# Designing a minibinder against a DUF2849 protein

The target is a DUF2849 domain-containing protein from Hyphomicrobiales.

Target sequence: MVVKVLTANRLIDGQAVWLGADGSWQETIDGALVARHVEAVEALEDAGKVAAKANLVVDVNVIDVEEREEGLYPIRLRERIRLSGPTIVTFGDLPLEKPELKRAS

Starting binder: SMRMAAFRRFAREMYRRMLREFERGSEGERGAIKEKYRRMFDEKIRKLGLSEQDLEQARQAVKLILAQ

The two are predicted to dock like this:
Amino acid sequence: MVVKVLTANRLIDGQAVWLGADGSWQETIDGALVARHVEAVEALEDAGKVAAKANLVVDVNVIDVEEREEGLYPIRLRERIRLSGPTIVTFGDLPLEKPELKRAS
Amino acid sequence: SMRMAAFRRFAREMYRRMLREFERGSEGERGAIKEKYRRMFDEKIRKLGLSEQDLEQARQAVKLILAQ
Repeated sequence: MVVKVLTANRLIDGQAVWLGADGSWQETIDGALVARHVEAVEALEDAGKVAAKANLVVDVNVIDVEEREEGLYPIRLRERIRLSGPTIVTFGDLPLEKPELKRAS
Repeated sequence: SMRMAAFRRFAREMYRRMLREFERGSEGERGAIKEKYRRMFDEKIRKLGLSEQDLEQARQAVKLILAQ
């Protein structure tokens, strides 16, 4: 089943982050709040606008993910790549061997 | 802050409990369940005495949880 989560980049350091159910911006997707219906998605969008207005994050996006046995799996390749840390530091010469560069920390 | 960390632990627990109550209840009970959890969040926030900055974040988290 495809559900939605909120992602952004933290303003202060550019780190890819995901919004958790406890209201924190987390560096892994594992604790992300999952929106399953229209009102829940709207709440994610509103939270993104508030955080961006407060200069906490940039590039706010609601993205599609699948719930899989090993965790949340973004549908778009670009979003899967972001799971492994700052996009800038994964730049260029990194091996494309394993998407499991995603970490729980 | 220690108080915001306490709020976040509370919020994660309340979210899990609320979802379990949704699974056990009928559709008509969902509003009552959300109102019960809204009151629990209001009381917790009042008791914690969060700063204005943390309070805004806490209220946003409650809004997200109760939108589920």

All structures and binding effects described here come from computation, not experiment.

## p.Leu64Lys/p.Gln68Val

Problem: Binder Leu64, in helix 3, rests against target Leu19, Leu33, Ala43, Leu44 and Ala47. The binder's last residue, Gln68, touches target Leu33 and makes a backbone hydrogen bond to His37. What do lysine and valine do here?

Solution: Predicted affinity decreases sharply, and no reliable complex emerges. Putting a charge in a hydrophobic patch is probably costly, though Val68 may contribute.

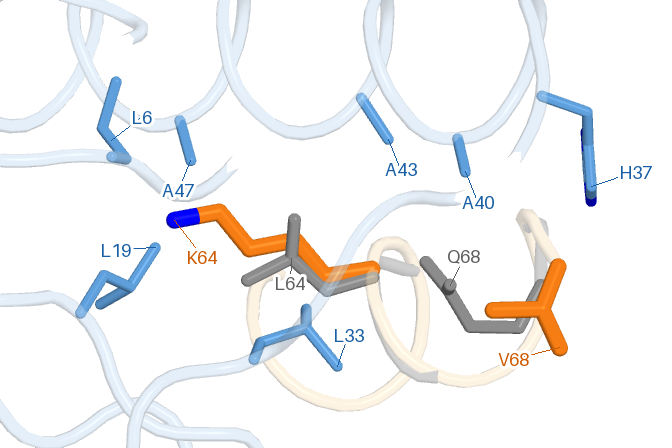
p.Leu64Lys/p.Gln68Val overlaid on the baseline pose, with old side chains gray, new ones orange and target residues, including Leu19, Leu33 and His37, blue. In every panel, a dashed line is a polar contact in that particular model; the text follows the consensus of the predictions, so the two can differ.

## p.Tyr15Leu/p.Leu64Ile

Problem: Binder Tyr15, in helix 1, contacts target Ala21 and Leu33, adjoining the patch that binder Leu64 covers. Can other hydrophobic residues serve?

Solution: The variant is far less likely to bind, by the model, and its placement is uncertain. Leucine lacks the ring and isoleucine branches nearer the backbone, so shape may matter alongside hydrophobicity.

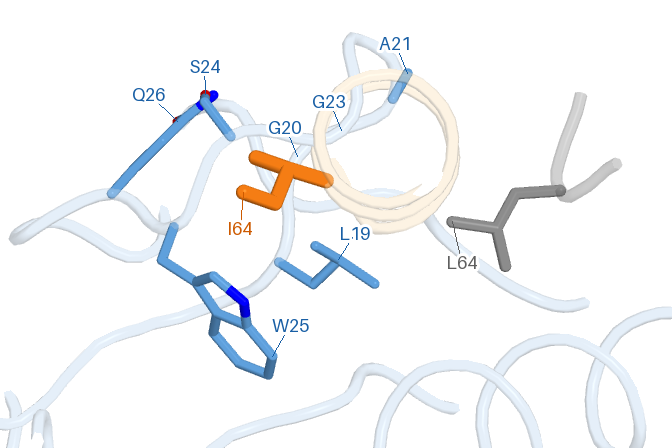
p.Leu64Ile overlaid on the baseline pose near target Leu19, Ala21 and Trp25.

## p.Arg8His/p.Ala11Tyr

Problem: In binder helix 1, Arg8 touches target Asp22 and Ser24, and Ala11 also meets that aspartate. How do two aromatic replacements fare?

Solution: They are expected to hurt badly, leaving no dependable pose. Histidine probably gives up a positive charge near the aspartate, while tyrosine may crowd its loop.

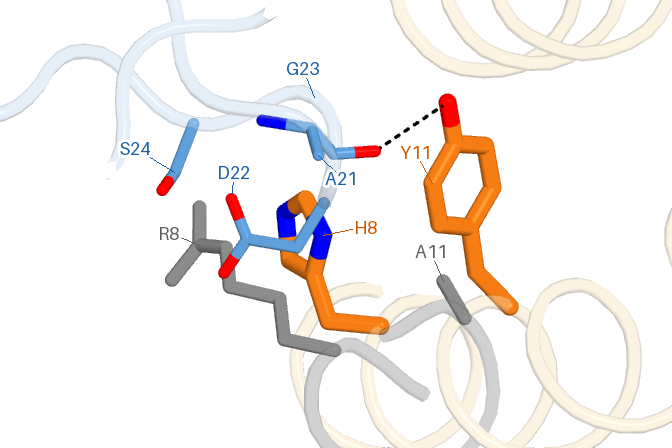
p.Arg8His/p.Ala11Tyr beside target Asp22 and Ser24.

## p.Gln53Arg/p.Ala61Val

Problem: In binder helix 3, Gln53 has no lasting target contact, and Ala61 only grazes target Ala21, Asp22 and Gly23. What happens when both grow?

Solution: Predicted affinity increases greatly, and this becomes the baseline. Val61 now presses against target Asp22, whose backbone gains a hydrogen bond from binder Arg8. Meanwhile, binder Ala11 loosens from Asp22, Leu64 leaves target Leu44, and Lys63 loses its salt bridge to target Asp46. Valine plausibly fills a gap, but Arg53, though making no consistent contact, could also contribute.

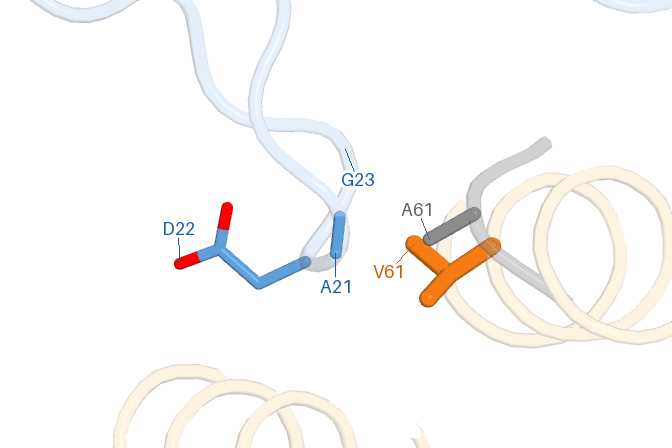
p.Ala61Val beside target Ala21, Asp22 and Gly23.

## p.Ala11Gly/p.Val61Asn

Problem: Binder Ala11 now just brushes target Asp22, while Val61 sits against it. Do glycine and asparagine suit these sites?

Solution: The pair is predicted to destabilize the complex severely, with no clear docking arrangement. Both residues are poor helix formers, and asparagine may also sacrifice valine's nonpolar fit.

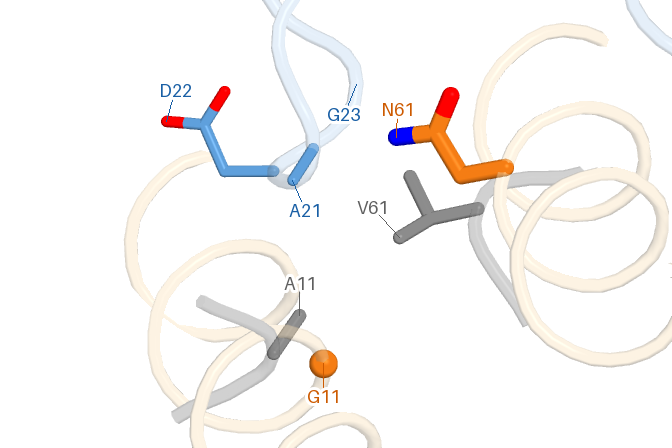
p.Ala11Gly/p.Val61Asn near target Ala21, Asp22 and Gly23.

## p.Arg12Met/p.Val61Phe

Problem: Binder Arg12, in helix 1, forms a salt bridge with target Asp22, which Val61 also touches. What follows from methionine and phenylalanine?

Solution: Binding is much less likely, by the model, and the new contacts cannot be trusted. Methionine cannot keep the salt bridge, and phenylalanine may be too bulky; either could explain the loss.

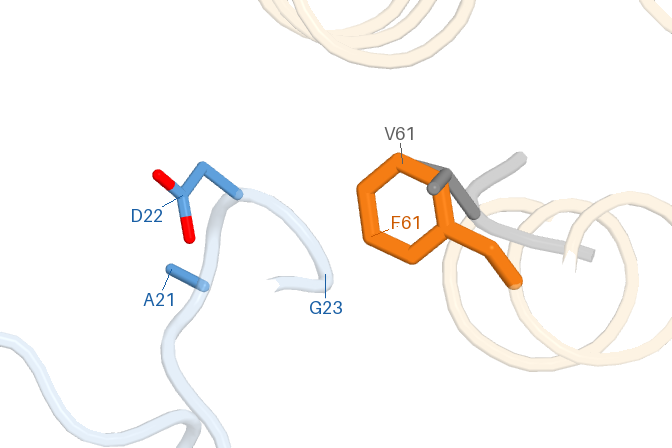
p.Val61Phe beside target Ala21, Asp22 and Gly23.

## p.Tyr15Phe/p.Leu64Ile

Problem: In this baseline, binder Tyr15 touches target Ala21 and Leu33 and hydrogen-bonds to the Val34 backbone. Binder Leu64 meets target Leu19, Leu33, Ala43 and Ala47. How do close chemical relatives perform?

Solution: They are predicted to diminish binding greatly, and the pose is unresolved. Both variants containing Ile64 fare badly, casting suspicion on it, but both also remove the tyrosine hydroxyl.

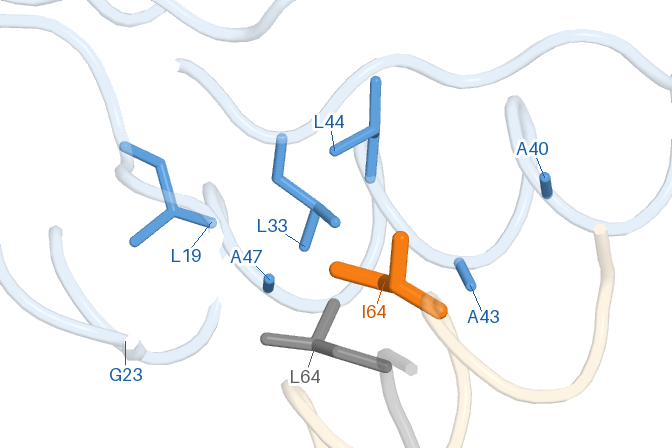
p.Leu64Ile among target Leu19, Leu33, Ala43 and Leu44.

## p.Arg16Ala/p.Lys44Glu

Problem: Neither binder Arg16 (helix 1) nor Lys44 (helix 2) consistently touches the target. What does removing one charge and reversing the other do?

Solution: The changes are expected to help, and both join the baseline. Neither new residue engages the target, although binder Leu64 regains target Leu44. An indirect effect of charge or helix stability is possible.

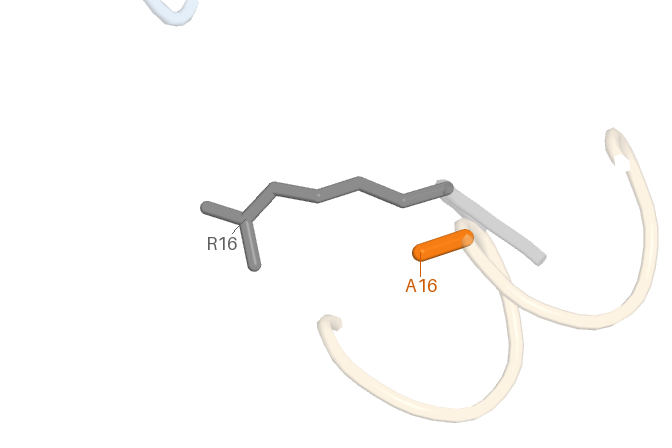
p.Arg16Ala, with no target residue close enough to draw.

## p.Lys47Arg/p.Arg53Ser

Problem: Binder Lys47 (helix 2) and Arg53 also lack lasting target contacts. Does replacing them matter?

Solution: Predicted affinity decreases steeply, and the binder finds no convincing position. The contacts do not explain this; serine might weaken helix 3.

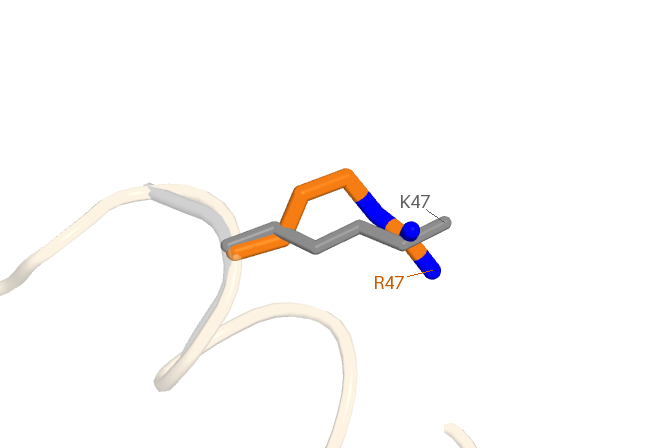
p.Lys47Arg overlaid on the baseline pose, with no target residue nearby.

## p.Asp54Glu/p.Leu55Ala

Problem: Asp54 and Leu55, in binder helix 3, make no regular contact with the target. What about glutamate and alanine?

Solution: This variant is predicted to stabilize the complex and becomes the baseline. Contacts are unchanged, so the cause is unclear, though glutamate generally suits helices better than aspartate.

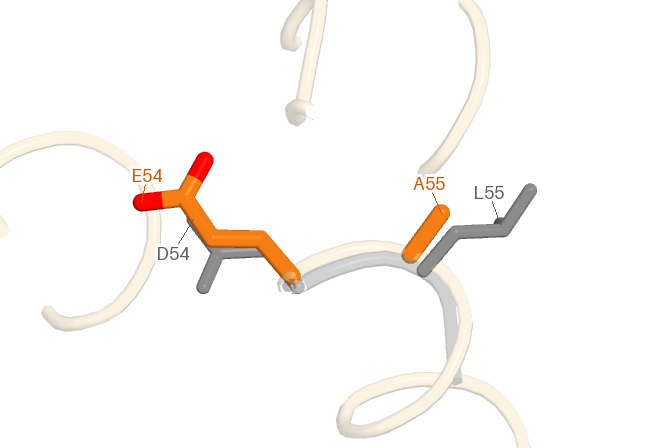
p.Asp54Glu/p.Leu55Ala, with no target residue in drawing range.

## p.Leu19Met/p.Lys47Arg

Problem: The binder's own Leu19, in helix 1, lies outside the interface, as does Lys47. How do methionine and arginine work together?

Solution: They are predicted to boost binding and are carried forward. Neither adds a contact to explain why. Since Arg47 is tolerated here, Ser53 is the likelier cause of the earlier loss.

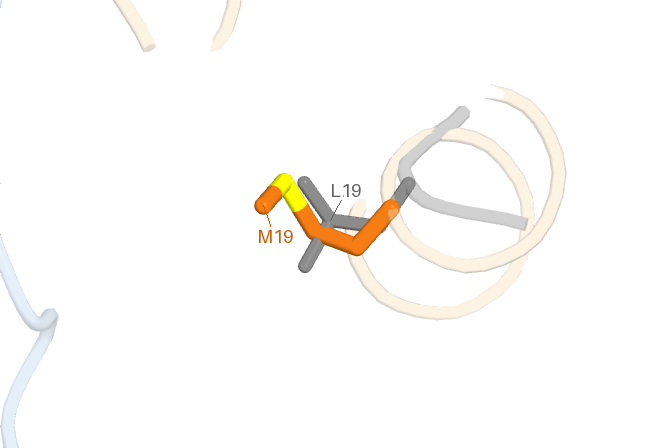
p.Leu19Met, with no target residue nearby.

## p.Ala16Arg/p.Glu21Asp

Problem: Binder Ala16 and Glu21, in helix 1, have no persistent target partners. What if arginine returns and the glutamate is shortened?

Solution: Predicted affinity is essentially unchanged, so the baseline stays. Both new residues remain off the interface. This hints that Glu44 mattered more than Ala16 earlier, unless Asp21 masks a cost.

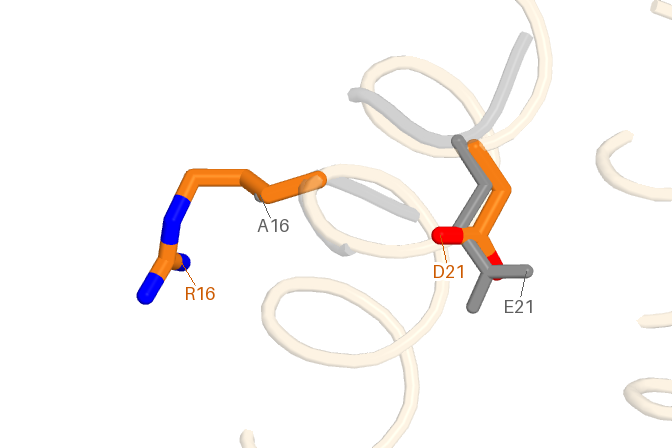
p.Ala16Arg/p.Glu21Asp, with no target residue close enough to show.

## p.Arg30Leu/p.Gln68Leu

Problem: Binder Arg30, in helix 2, skims target His37. Binder Gln68 makes its backbone hydrogen bond to that histidine and contacts target Leu33 and Ala40. Can leucine replace both?

Solution: By the model, this variant is far less likely to bind, and it has no settled pose. A backbone bond does not require glutamine, so its side chain's shape or polarity may matter, as may Arg30.

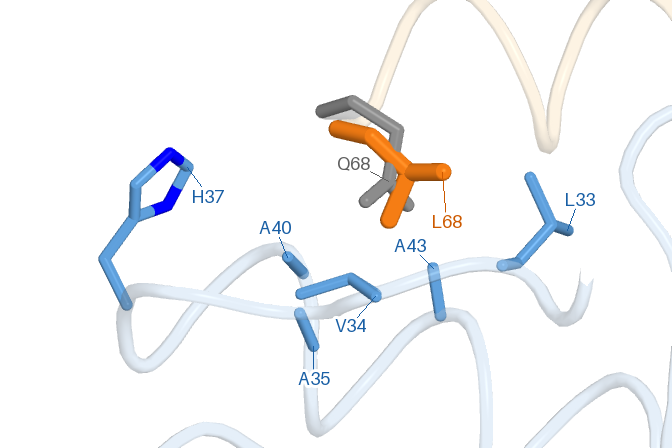
p.Gln68Leu near target Leu33, His37 and Ala40.

## p.Lys63Val/p.Leu64Phe

Problem: Binder Lys63 hardly reaches target Asp46, while Leu64 nestles against target Leu19, Leu33, Ala43 and Leu44. What do valine and phenylalanine bring?

Solution: They are expected to hurt greatly, and no trustworthy interface results. The ring may overfill the patch, and valine may weaken the helix.

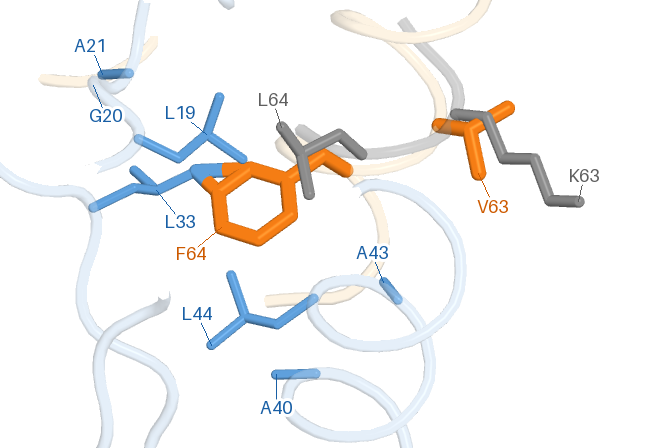
p.Lys63Val/p.Leu64Phe near target Leu19, Leu33, Ala43 and Leu44.

## p.Ala67His/p.Gln68Ile

Problem: Binder Ala67, ending helix 3, lightly touches target His37, Glu39, Ala40 and Ala43. Its neighbor Gln68 meets target Leu33, His37 and Ala40. Do histidine and isoleucine fit?

Solution: Predicted affinity decreases markedly, with the binding geometry left uncertain. Histidine may crowd the target helix, and isoleucine removes the polar side chain at the tip.

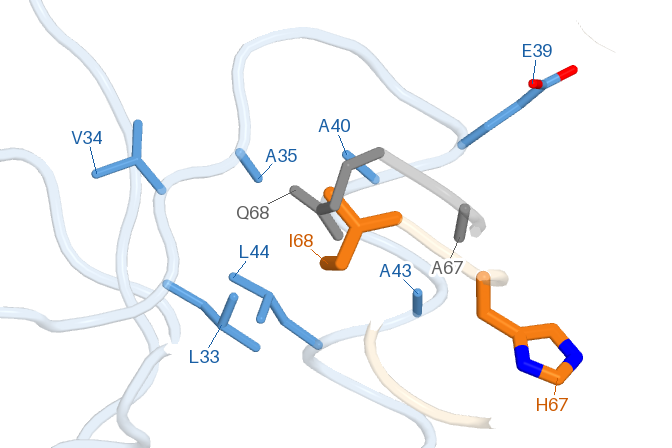
p.Ala67His/p.Gln68Ile near target Leu33, Glu39, Ala40 and Ala43.

## p.Arg8Tyr/p.Ala67Lys

Problem: Binder Arg8 lies against target Asp22 and hydrogen-bonds to its backbone, while Ala67 grazes the target around Glu39. How do tyrosine and lysine compare?

Solution: The pair is predicted to destabilize the complex strongly, and no pose is credible. Losing arginine's bond, or crowding position 67, may outweigh any attraction between lysine and target Glu39.

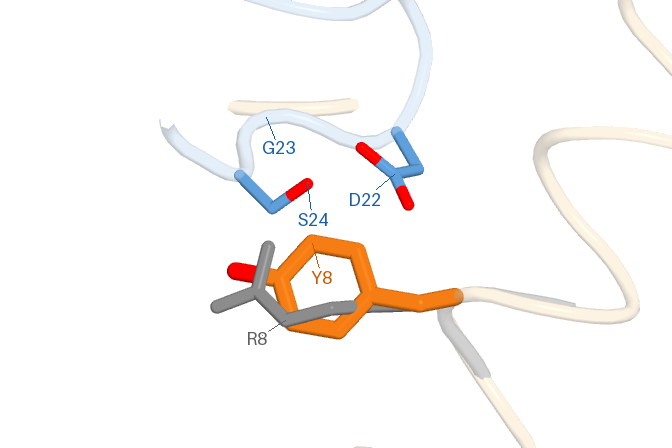
p.Arg8Tyr overlaid on the baseline pose near target Asp22, Gly23 and Ser24.

## p.Ala11Leu/p.Lys63Arg

Problem: Binder Ala11 and Lys63 make only glancing contact with target Asp22 and Asp46, respectively. What do larger side chains do?

Solution: They are predicted to diminish binding sharply. Leu11 now leans on target Asp22, binder Val61 shifts from that aspartate to target Gly23, and Arg63 finds no stable partner. Leucine may gain its contact by displacing a better one, though Arg63 could share the blame.

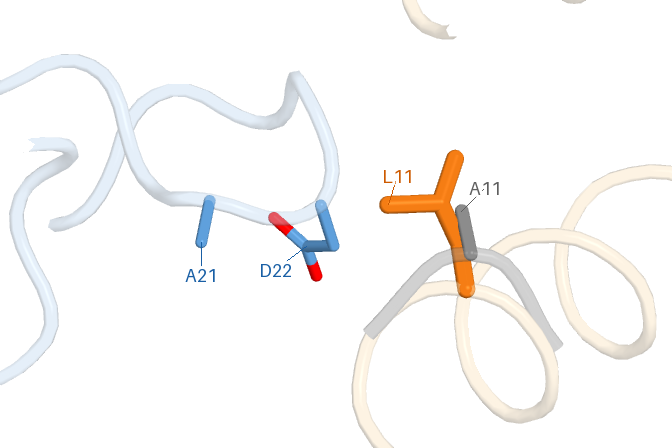
p.Ala11Leu beside target Ala21 and Asp22.

## p.Arg16Ala/p.Leu19Met/p.Lys44Glu/p.Lys47Arg/p.Gln53Arg/p.Asp54Glu/p.Leu55Ala/p.Ala61Val

These retained changes make up the best design. Its predicted affinity is far higher than at the start, and its interface is modelled with confidence.

Final binder: SMRMAAFRRFAREMYARMMREFERGSEGERGAIKEKYRRMFDEEIRRLGLSEREAEQARQVVKLILAQ

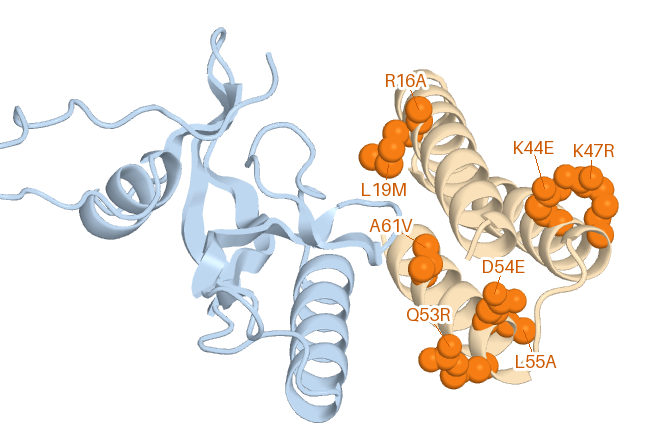
The final complex, with the target pale blue, the binder pale orange and side chains that differ from the start as orange spheres.

## What this target wants from a binder

At target Asp22, the predictions favor long, positive side chains: binder Arg12 for the salt bridge and Arg8 for the hydrogen bond to the backbone. Compact, nonpolar Val61 sits against the same residue. Aromatic Tyr15 spans target Ala21 and Leu33, and hydrophobic Ile65, never varied, also covers Ala21.

On the target patch of Leu19, Leu33, Ala43 and Leu44, the predictions favor leucine at binder position 64, with polar Gln68 at the edge near target His37.

They disfavor variants that replace these anchors, even conservatively, enlarge binder Ala11 or Ala67, or put poor helix formers at positions 11, 53 or 61. Because changes came in pairs, each individual preference is an inference. Positions outside the interface also deserve attention: most retained changes lie there, and they can move predicted affinity in either direction.